# Shaping an antibody against a DUF1330 protein

How can an antibody grip a surface that water already suits? This site on a DUF1330 domain-containing protein from Alphaproteobacteria is rich in charged and polar groups, and covering them costs favorable interactions with solvent. All structures and binding effects here are computed estimates that await experimental confirmation.

Target sequence: MAAYIIAQIDVTDLEGYKKYASQTVAIAESFGGKCLVKAGASEQIEGAGPDRHVVIEMPDVATAKAFYNSDVYRAILPIALKNSNRDLVIVEGV

Starting antibody Fv: VH: QVQLVQSGAEVKKPGASVKVSCKGSGYNFNKNNLHWVRQAPGQRLEWIGEIKPKYGVTKYNQKFKGRVTLTVDISASTAYMELSSLRSEDTAVYYCARFGGRGRYSRNLDIWGQGTLVTVSS VL: DVVMTQSPLSLPVTPGEPASISCRSSQSLKDDNGVQRLNWYLQKPGQSPQLLIYGASRRFSGVPDRFSGSGSGTDFTLKISRVEAEDVGVYYCMQRVNSPYTFGQGTKVEIK

Structure prediction before any mutation:
């Protein structure tokens, strides 16, 4: 079953955040991931939420977790935490 | 009702330190960042830094590098700004402000404390 | 740091007349989502700043519709369609695209 990493992000320092964001797709691809959405234009239809969205398709939940917990990703994660407010979930696909 | 209440005015000598408190109520203190901004007499507003209470993660304006420390006491819903090695140029009103709101455009410094006058004189 | 420049710095107005305040930034305030990270604040005499406009053009809750914001990239404008006595104070633009967040010099609006 494919899995999806879904992030909703409020970037608080864009130049700082880019140092993280410039690396994420390559790392996700090294785990077999595919970036489907990265900061695409969006329209808020109902409710309220952050304006930046990321969706990464992963081969499965186990691989999505391995990516998030990997040394290479954990090395850049502090840059994201310092320069944004974000919610990130791993969701199993159909 | 969302509210930020700051500690009272302080008079300090050059070289001293000051610690200003900011107590939040009416919202989830742990889920909203808190920023500090100052205004010297007749001057523009100047951003000092921010703290993310959940992780204690801070970011400082480099102008204050090494002299400012931001902390929180989550159980008391209170943030603190400590400024050391005070100079006469640090005389200003110091504000805390919530970085809050929801939605695409609404996350901003939306609720401000009443301000704390810090006077530095010999 | 992003430099924010306001004009005019002093704006005496007659009640009922329009007012316009300009803000220019040293670099684009558009993030890579296309969102304009430009806010307007009013500081009334003896008070803390209050948020008027965010995202360059969105009114904050409770702000009268006589206030409007416009602009994109590096050039922004705050307009008051009909100035009222309660609108006196200092207006600041602020960018929140990059740290440190920076403010304009302020525009003092006063009744003449």
């Amino acid at each position: 079953m494919a899995a999806y990493i879904i992030a909703q992000i409020d970037v608080t320092d864009l130049e700082g955040y880019k140092k993280y964001a410039s690396q994420t797709v390559a790392i996700a691809e090294s785990f077999g991931g595919k970036c489907l959405v990265k900061a695409g234009a969006s329209e808020q239809i109902e409710g309220a939420g952050p304006d930046r969205h990321v969706v990464i398709e992963m081969p499965d939940v186990a691989t999505a977790k391995a990516f998030y917990n990997s040394d290479v990703y954990r090395a850049i994660l502090p840059i994201a935490l310092k320069n944004s407010n974000r919610d990130l979930v791993i969701v199993e696909g159909v | 009702q969302v509210q930020l209440v700051q500690s009272g005015a302080e008079v300090k000598k050059p070289g001293a330190s000051v610690k200003v408190s900011c107590k939040g109520s009416g919202y989830n203190f742990n889920k909203n960042n808190l920023h500090w901004v100052r205004q010297a007499p007749g001057q523009r507003l100047e951003w000092i830094g921010e703290i993310k209470p959940k992780y204690g993660v801070t970011k400082y304006n480099q102008k204050f590098k090494g002299r400012v420390t931001l902390t929180v006491d989550i159980s008391a819903s209170t943030a603190y700004m400590e400024l050391s090695s005070l100079r006469s140029e640090d005389t200003a009103v110091y504000y805390c402000a919530r970085f809050g709101g929801r939605g695409r455009y609404s996350r901003n410094l939306d609720i401000w404390g009443q301000g704390t006058l810090v006077t530095v004189s010999s | 740091d992003v430099v924010m420049t306001q004009s005019p710095l002093s704006l005496p107005v007659t009640p009922g007349e329009p007012a316009s305040i300009s803000c220019r930034s040293s670099q684009s305030l558009k993030d890579d989502n296309g969102v304009q990270r430009l806010n307007w604040y009013l500081q009334k005499p003896g008070q803390s700043p209050q948020l008027l406009i965010y995202g360059a053009s969105r009114r904050f809750s409770g702000v009268p519709d006589r206030f409007s914001g416009s602009g994109s990239g590096t050039d922004f404008t705050l307009k008051i369609s009909r100035v009222e006595a309660e609108d006196v104070g200092v207006y600041y633009c602020m960018q929140r695209v990059n740290s440190p967040y920076t403010f304009g010099q302020g525009t003092k609006v006063e009744i003449k």

H: and L: mark the antibody's heavy and light chains, and unprefixed residues belong to the target. Numbering is sequential along each chain. The parent is the best design so far.

## Design 1

Problem: Would L:Y101D count as an affinity-maturing mutation?

Solution: No, it erodes predicted affinity, so the parent stays. L:Tyr101 in CDR-L3 hydrogen-bonds to the Thr12 backbone. The shorter aspartate probably loses that bond, though its placement is uncertain.

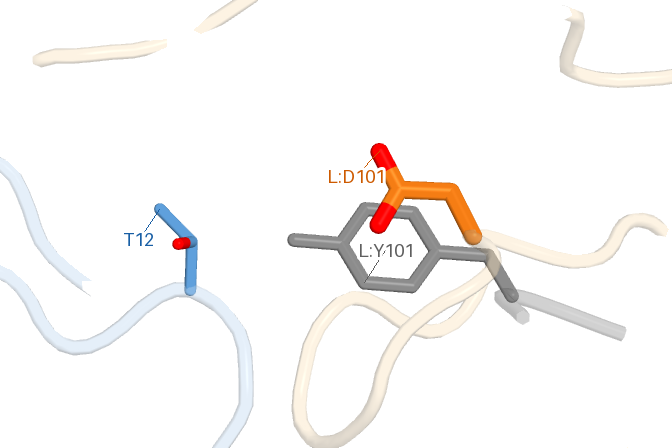
L:Y101D beside Thr12, with the old side chain gray, the new one orange and target residues blue. The close-ups each come from a single predicted structure, whose polar contacts are dashed; only those that persist from model to model count as bonds in the text.

## Design 2

Problem: Might L:V35K make this antibody a weaker binder?

Solution: It is predicted to be stronger, in fact, and becomes the parent. Both side chains rest against Asp51 from CDR-L1. Lysine plausibly complements that acid's charge, although no salt bridge appears. Elsewhere, the L:Ser99 backbone gains a hydrogen bond to Asp13, while H:Lys59 loses its packing against Lys82.

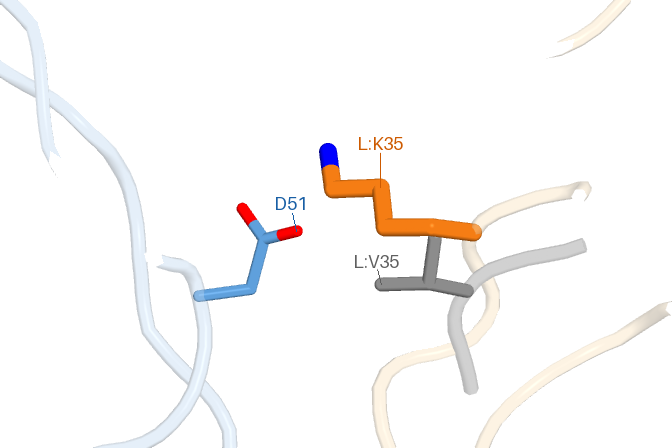
L:V35K beside Asp51.

## Design 3

Problem: After H:R102H, how well does the antibody bind?

Solution: About as well as before, by prediction, so the parent stays. H:Arg102 in CDR-H3 forms a salt bridge with Asp87, which histidine only grazes. H:Lys52 also loses its bond to the Leu81 backbone. Neither interaction seems decisive.

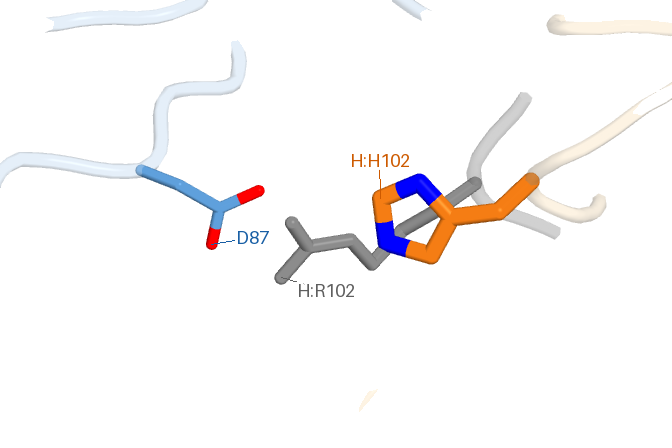
H:R102H beside Asp87.

## Design 4

Problem: True or false: with L:Y101W, the antibody no longer binds as well as its parent.

Solution: False; modelled binding improves, and the mutation is kept. Tryptophan preserves the hydrogen bond to the Thr12 backbone and also lies against that residue. H:Phe99 loses its Thr12 packing, and L:Ser99 its backbone bond to Asp13. Together with the aspartate result, this suggests the position suits a large aromatic hydrogen-bond donor.

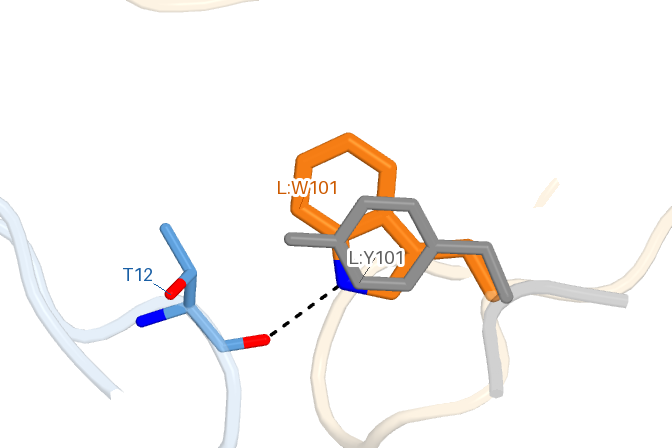
L:Y101W beside Thr12.

## Design 5

Problem: H:Y105P, L:N33I and L:S99T: keep or toss?

Solution: Keep all three; predicted binding improves. L:Ile33 trades a hydrogen bond to the Asp51 backbone for packing against Ala39, Asp51 and Arg52. L:Thr99 stays against Asp13 and adds hydrogen bonds through its backbone and side chain. Neither residue at H:105 makes lasting target contact. L:Asp31 no longer sits near the like-charged Asp51, and L:Asp32 stops leaning on Leu14. Packing, bonding and reduced repulsion could each contribute.

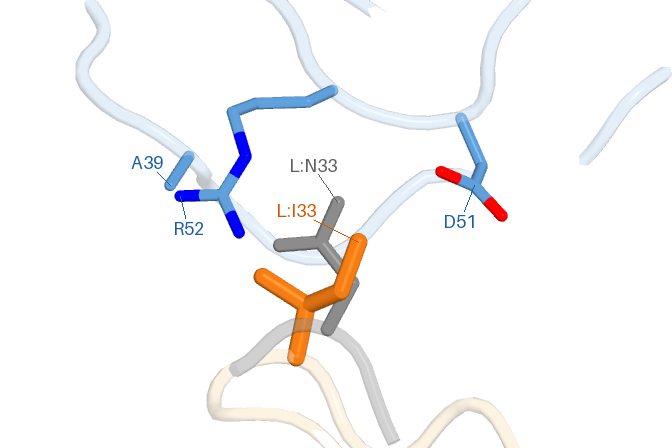
L:N33I beside Ala39, Asp51 and Arg52.

## Design 6

Problem: Will the target be bound less tightly after H:E50S and L:T99M?

Solution: No, about equally tightly in the prediction, and the parent stays. H:Glu50 in CDR-H2 only skims Thr12, Lys82 and Asn85, and serine makes no stable contact. L:Met99 gives up both Asp13 hydrogen bonds but lies against Thr12 and Asp13, which may compensate.

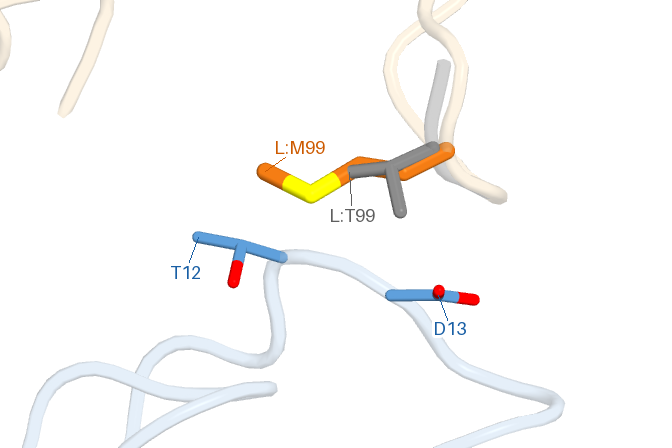
L:T99M beside Thr12 and Asp13.

## Design 7

Problem: Would H:N33Q, H:P105F and L:I33Y together mature affinity?

Solution: No, computed affinity falls, and they are dropped. H:Gln33 in CDR-H1 retains the Asn85 hydrogen bond and adds packing, while H:Phe105 remains unengaged. L:Tyr33 contacts Ala39 and Arg52 but loses Asp51, which again lies near L:Asp31. Renewed repulsion is a possible cause, though no mutation is isolated.

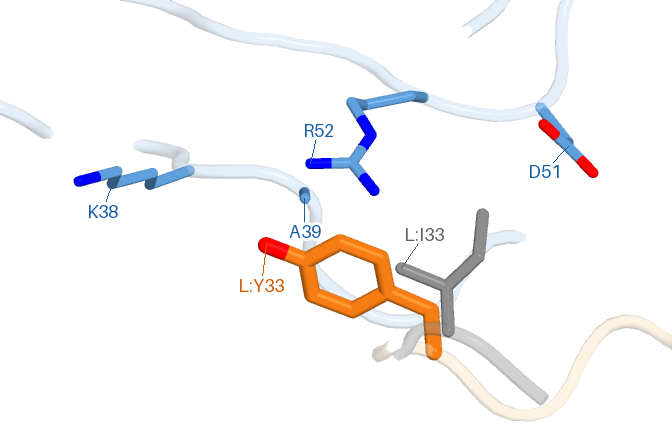
L:I33Y beside Lys38, Ala39, Asp51 and Arg52.

## Design 8

Problem: Could you tell me whether H:S106V weakens binding?

Solution: Predicted binding is roughly equivalent, so the parent stays. Neither serine nor valine at this CDR-H3 position engages the target consistently, which probably explains the tolerance.

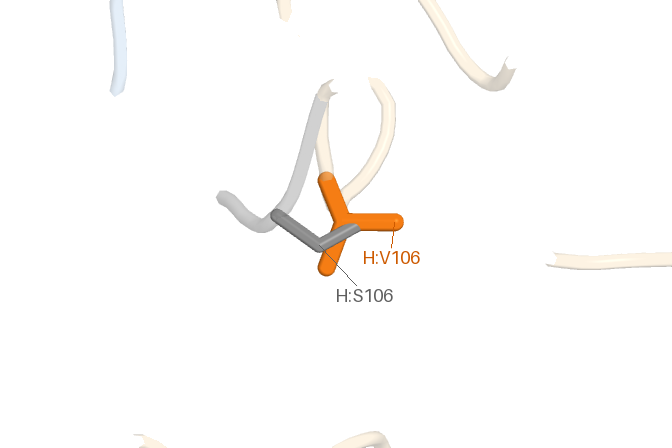
H:S106V, with no target residue close enough to draw.

## Design 9

Problem: After H:P105L, L:K35F and L:N98K, how well does the antibody bind?

Solution: Far less well, by prediction, and the parent stays. L:Asn98 hydrogen-bonds to the backbone of Leu14 and Glu15; lysine exchanges those bonds for a Glu15 salt bridge. L:Phe35 still touches Asp51 but lacks positive charge, and L:Arg96 loses its bond to the Val11 backbone. These losses apparently outweigh the bridge and the new packing of H:Leu105 against Ala48 and H:Phe99 against Asn85.

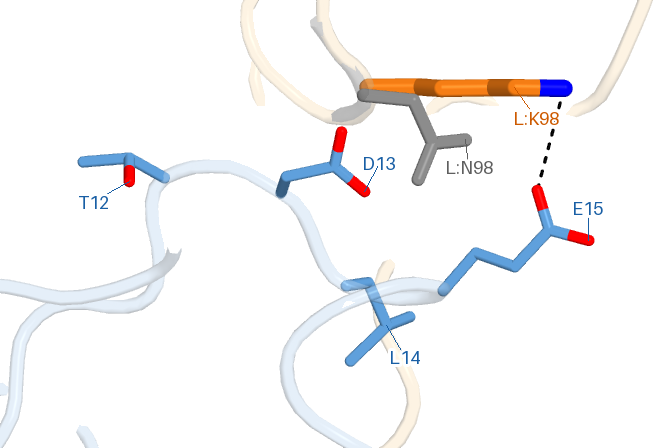
L:N98K beside Thr12, Asp13, Leu14 and Glu15.

## Design 10

Problem: True or false: with H:G103S, binding falls short of the parent's.

Solution: False; computed binding is about the same, and glycine stays. Both residues merely brush Ala48, so the added hydroxyl seems to find no useful partner.

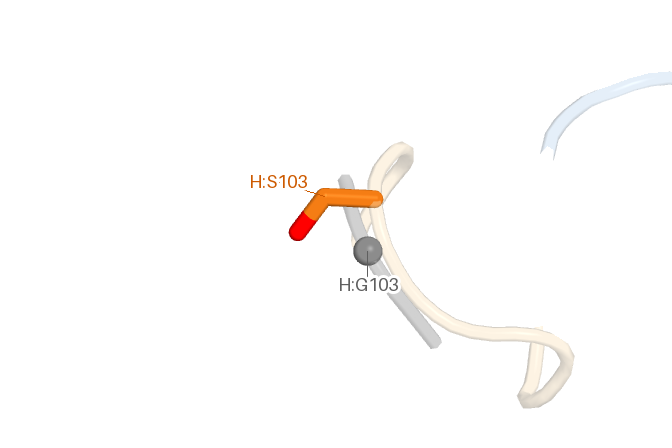
H:G103S, with no target residue close enough to draw.

## Design 11

Problem: H:R107N and L:R96E: keep or toss?

Solution: Toss; predicted binding worsens. H:Arg107 lies across Asp10, Gly49 and Pro50, whereas asparagine scarcely reaches Asp10. L:Arg96 forms a salt bridge with Asp10 and a hydrogen bond to the Val11 backbone. Glutamate loses both and may be repelled by this acidic patch. L:Arg37 picks up a Val11 backbone bond, while H:Lys52 loses its bond to Leu81.

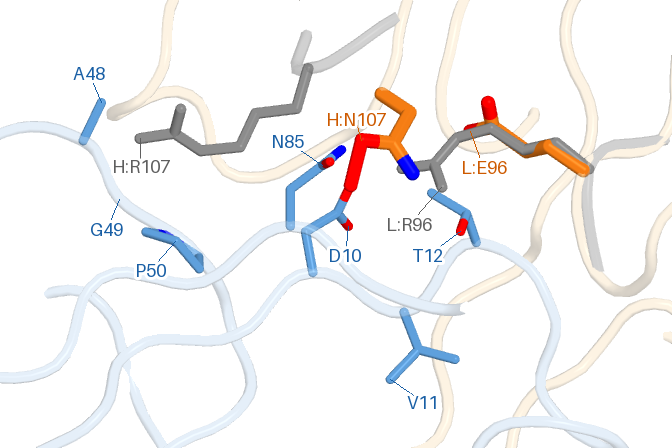
H:R107N and L:R96E with Asp10, Val11, Thr12, Gly49 and Pro50.

## Design 12

Problem: Will the target be held less tightly after L:R96V and L:N98F?

Solution: Yes, far less tightly in the prediction, so both are dropped. L:Val96 loses the Asp10 and Val11 interactions. L:Phe98 covers Leu14 and Glu15, but its ring cannot replace the hydrogen bonds to their backbone. H:Arg107 trades Pro50 packing for an Asp51 salt bridge, and H:Lys52 loses its Leu81 bond. Hydrophobic side chains may leave the target's polar groups unsatisfied.

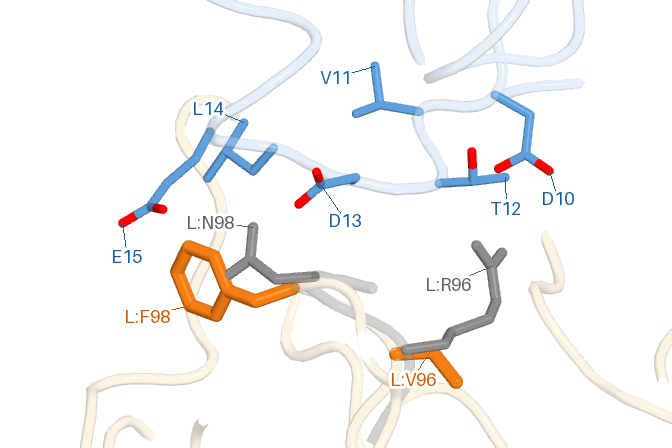
L:N98F and L:R96V beside the stretch from Asp10 to Glu15.

## Design 13

Problem: Would H:K52N with L:R96F be considered affinity-maturing?

Solution: No, expected affinity declines, and the parent stays. H:Lys52 in CDR-H2 hydrogen-bonds to Asn85 and the backbone of Leu81 and Ser84; the shorter asparagine only grazes Leu81. L:Phe96 loses arginine's links to Asp10 and Val11. Among neighboring shifts, H:Glu50 gains a Thr12 hydrogen bond, but H:Asn33 loses its Asn85 bond and L:Arg37 its Asp51 bridge. Either mutation could be responsible.

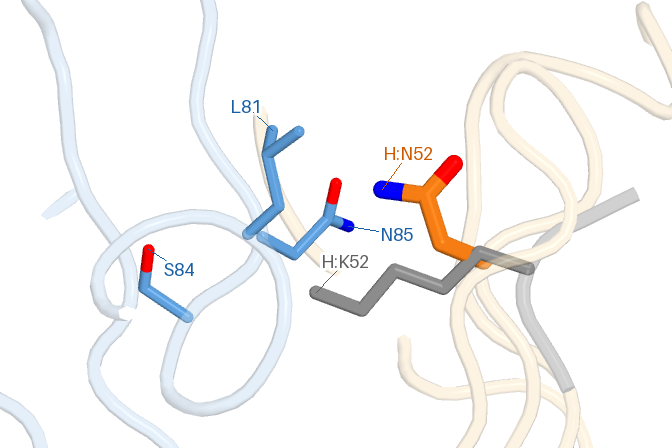
H:K52N beside Leu81, Ser84 and Asn85.

## Design 14

Problem: Might H:F99Y and L:V97L make a weaker binder?

Solution: No, the prediction is for a stronger one, and both are kept. H:Phe99 rests against Thr12 in this parent, whereas tyrosine packs against Asp10 and hydrogen-bonds to it, presumably through its hydroxyl. L:Leu97 preserves valine's packing and backbone-to-backbone bond with Leu14. The new hydrogen bond is a plausible explanation, but the larger leucine may also help.

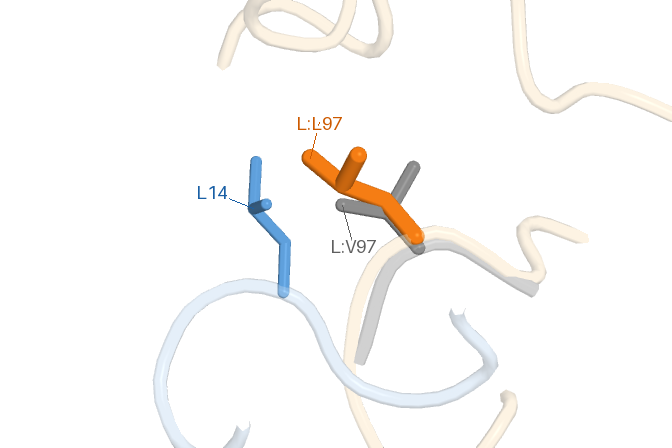
L:V97L beside Leu14.

## Design 15

Problem: After H:Y99R, how well does the antibody bind?

Solution: Less well, by prediction, so tyrosine stays. Arginine forms a salt bridge with Asp10 and contacts Asn85, replacing tyrosine's hydrogen bond and packing with Asp10. The ring's fit appears to matter more here than opposite charge.

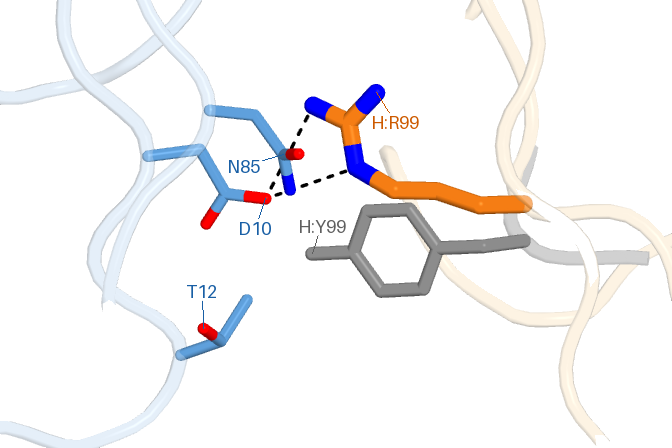
H:Y99R beside Asp10, Thr12 and Asn85.

## Design 16

Problem: True or false: with L:K35A, L:R37S and L:R96K, the antibody binds less well than its parent.

Solution: True; modelled binding weakens, and the parent stays. L:Ala35 hardly reaches Asp51, and L:Ser37 loses the salt bridge to it. L:Lys96 remains positive yet loses the Asp10 and Val11 interactions, suggesting that they depend on arginine's reach and multiple donors. The three effects cannot be separated.

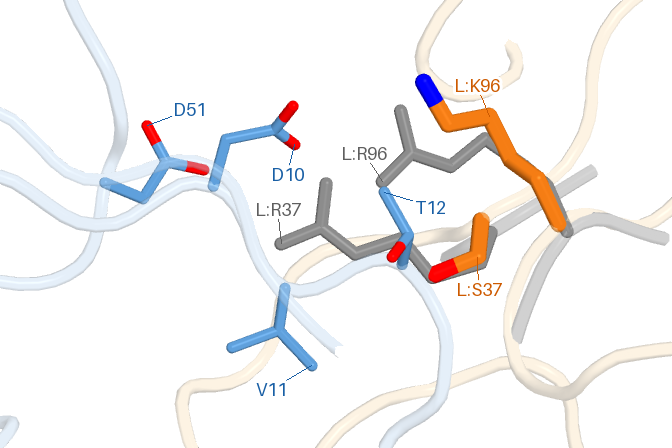
L:R96K and L:R37S with Asp10, Val11, Thr12 and Asp51.

## What the target wants

The best overall is design 14: VH: QVQLVQSGAEVKKPGASVKVSCKGSGYNFNKNNLHWVRQAPGQRLEWIGEIKPKYGVTKYNQKFKGRVTLTVDISASTAYMELSSLRSEDTAVYYCARYGGRGRPSRNLDIWGQGTLVTVSS VL: DVVMTQSPLSLPVTPGEPASISCRSSQSLKDDIGKQRLNWYLQKPGQSPQLLIYGASRRFSGVPDRFSGSGSGTDFTLKISRVEAEDVGVYYCMQRLNTPWTFGQGTKVEIK

It carries H:F99Y, H:Y105P, L:N33I, L:V35K, L:V97L, L:S99T and L:Y101W. It is predicted to bind far better than the start, with a confidently modelled interface.

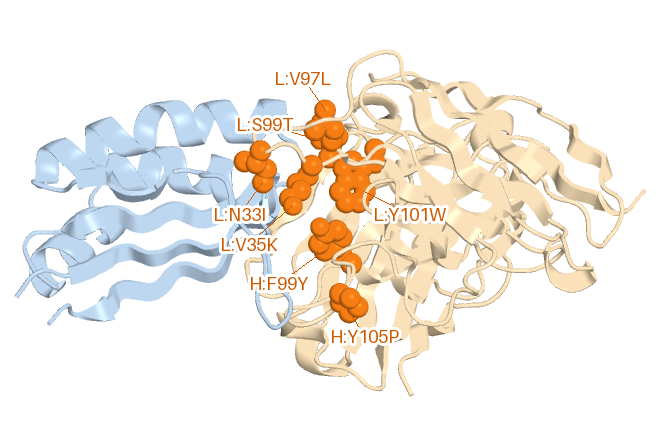
The final complex, with the target pale blue, the antibody pale orange and side chains that differ from the start as orange spheres.

The predictions favor long, positive side chains around Asp10 and Asp51: L:Arg96, L:Arg37 and L:Lys35, with H:Arg107 packing alongside. They also favor aromatic donors at H:99 and L:101, and hydrogen bonds to the target's backbone from L:Asn98 and H:Lys52. Aliphatic L:Ile33 and L:Leu97 supply packing near Ala39 and Leu14. Among these positions, only L:35, L:101 and H:99 are tested individually.

The predictions argue against stripping positive charge from the acidic patch, placing aspartate at L:101, or giving up the bonds that L:Arg96 and L:Asn98 make to the backbone. A new salt bridge is no guarantee of improvement when it displaces existing packing and hydrogen bonds.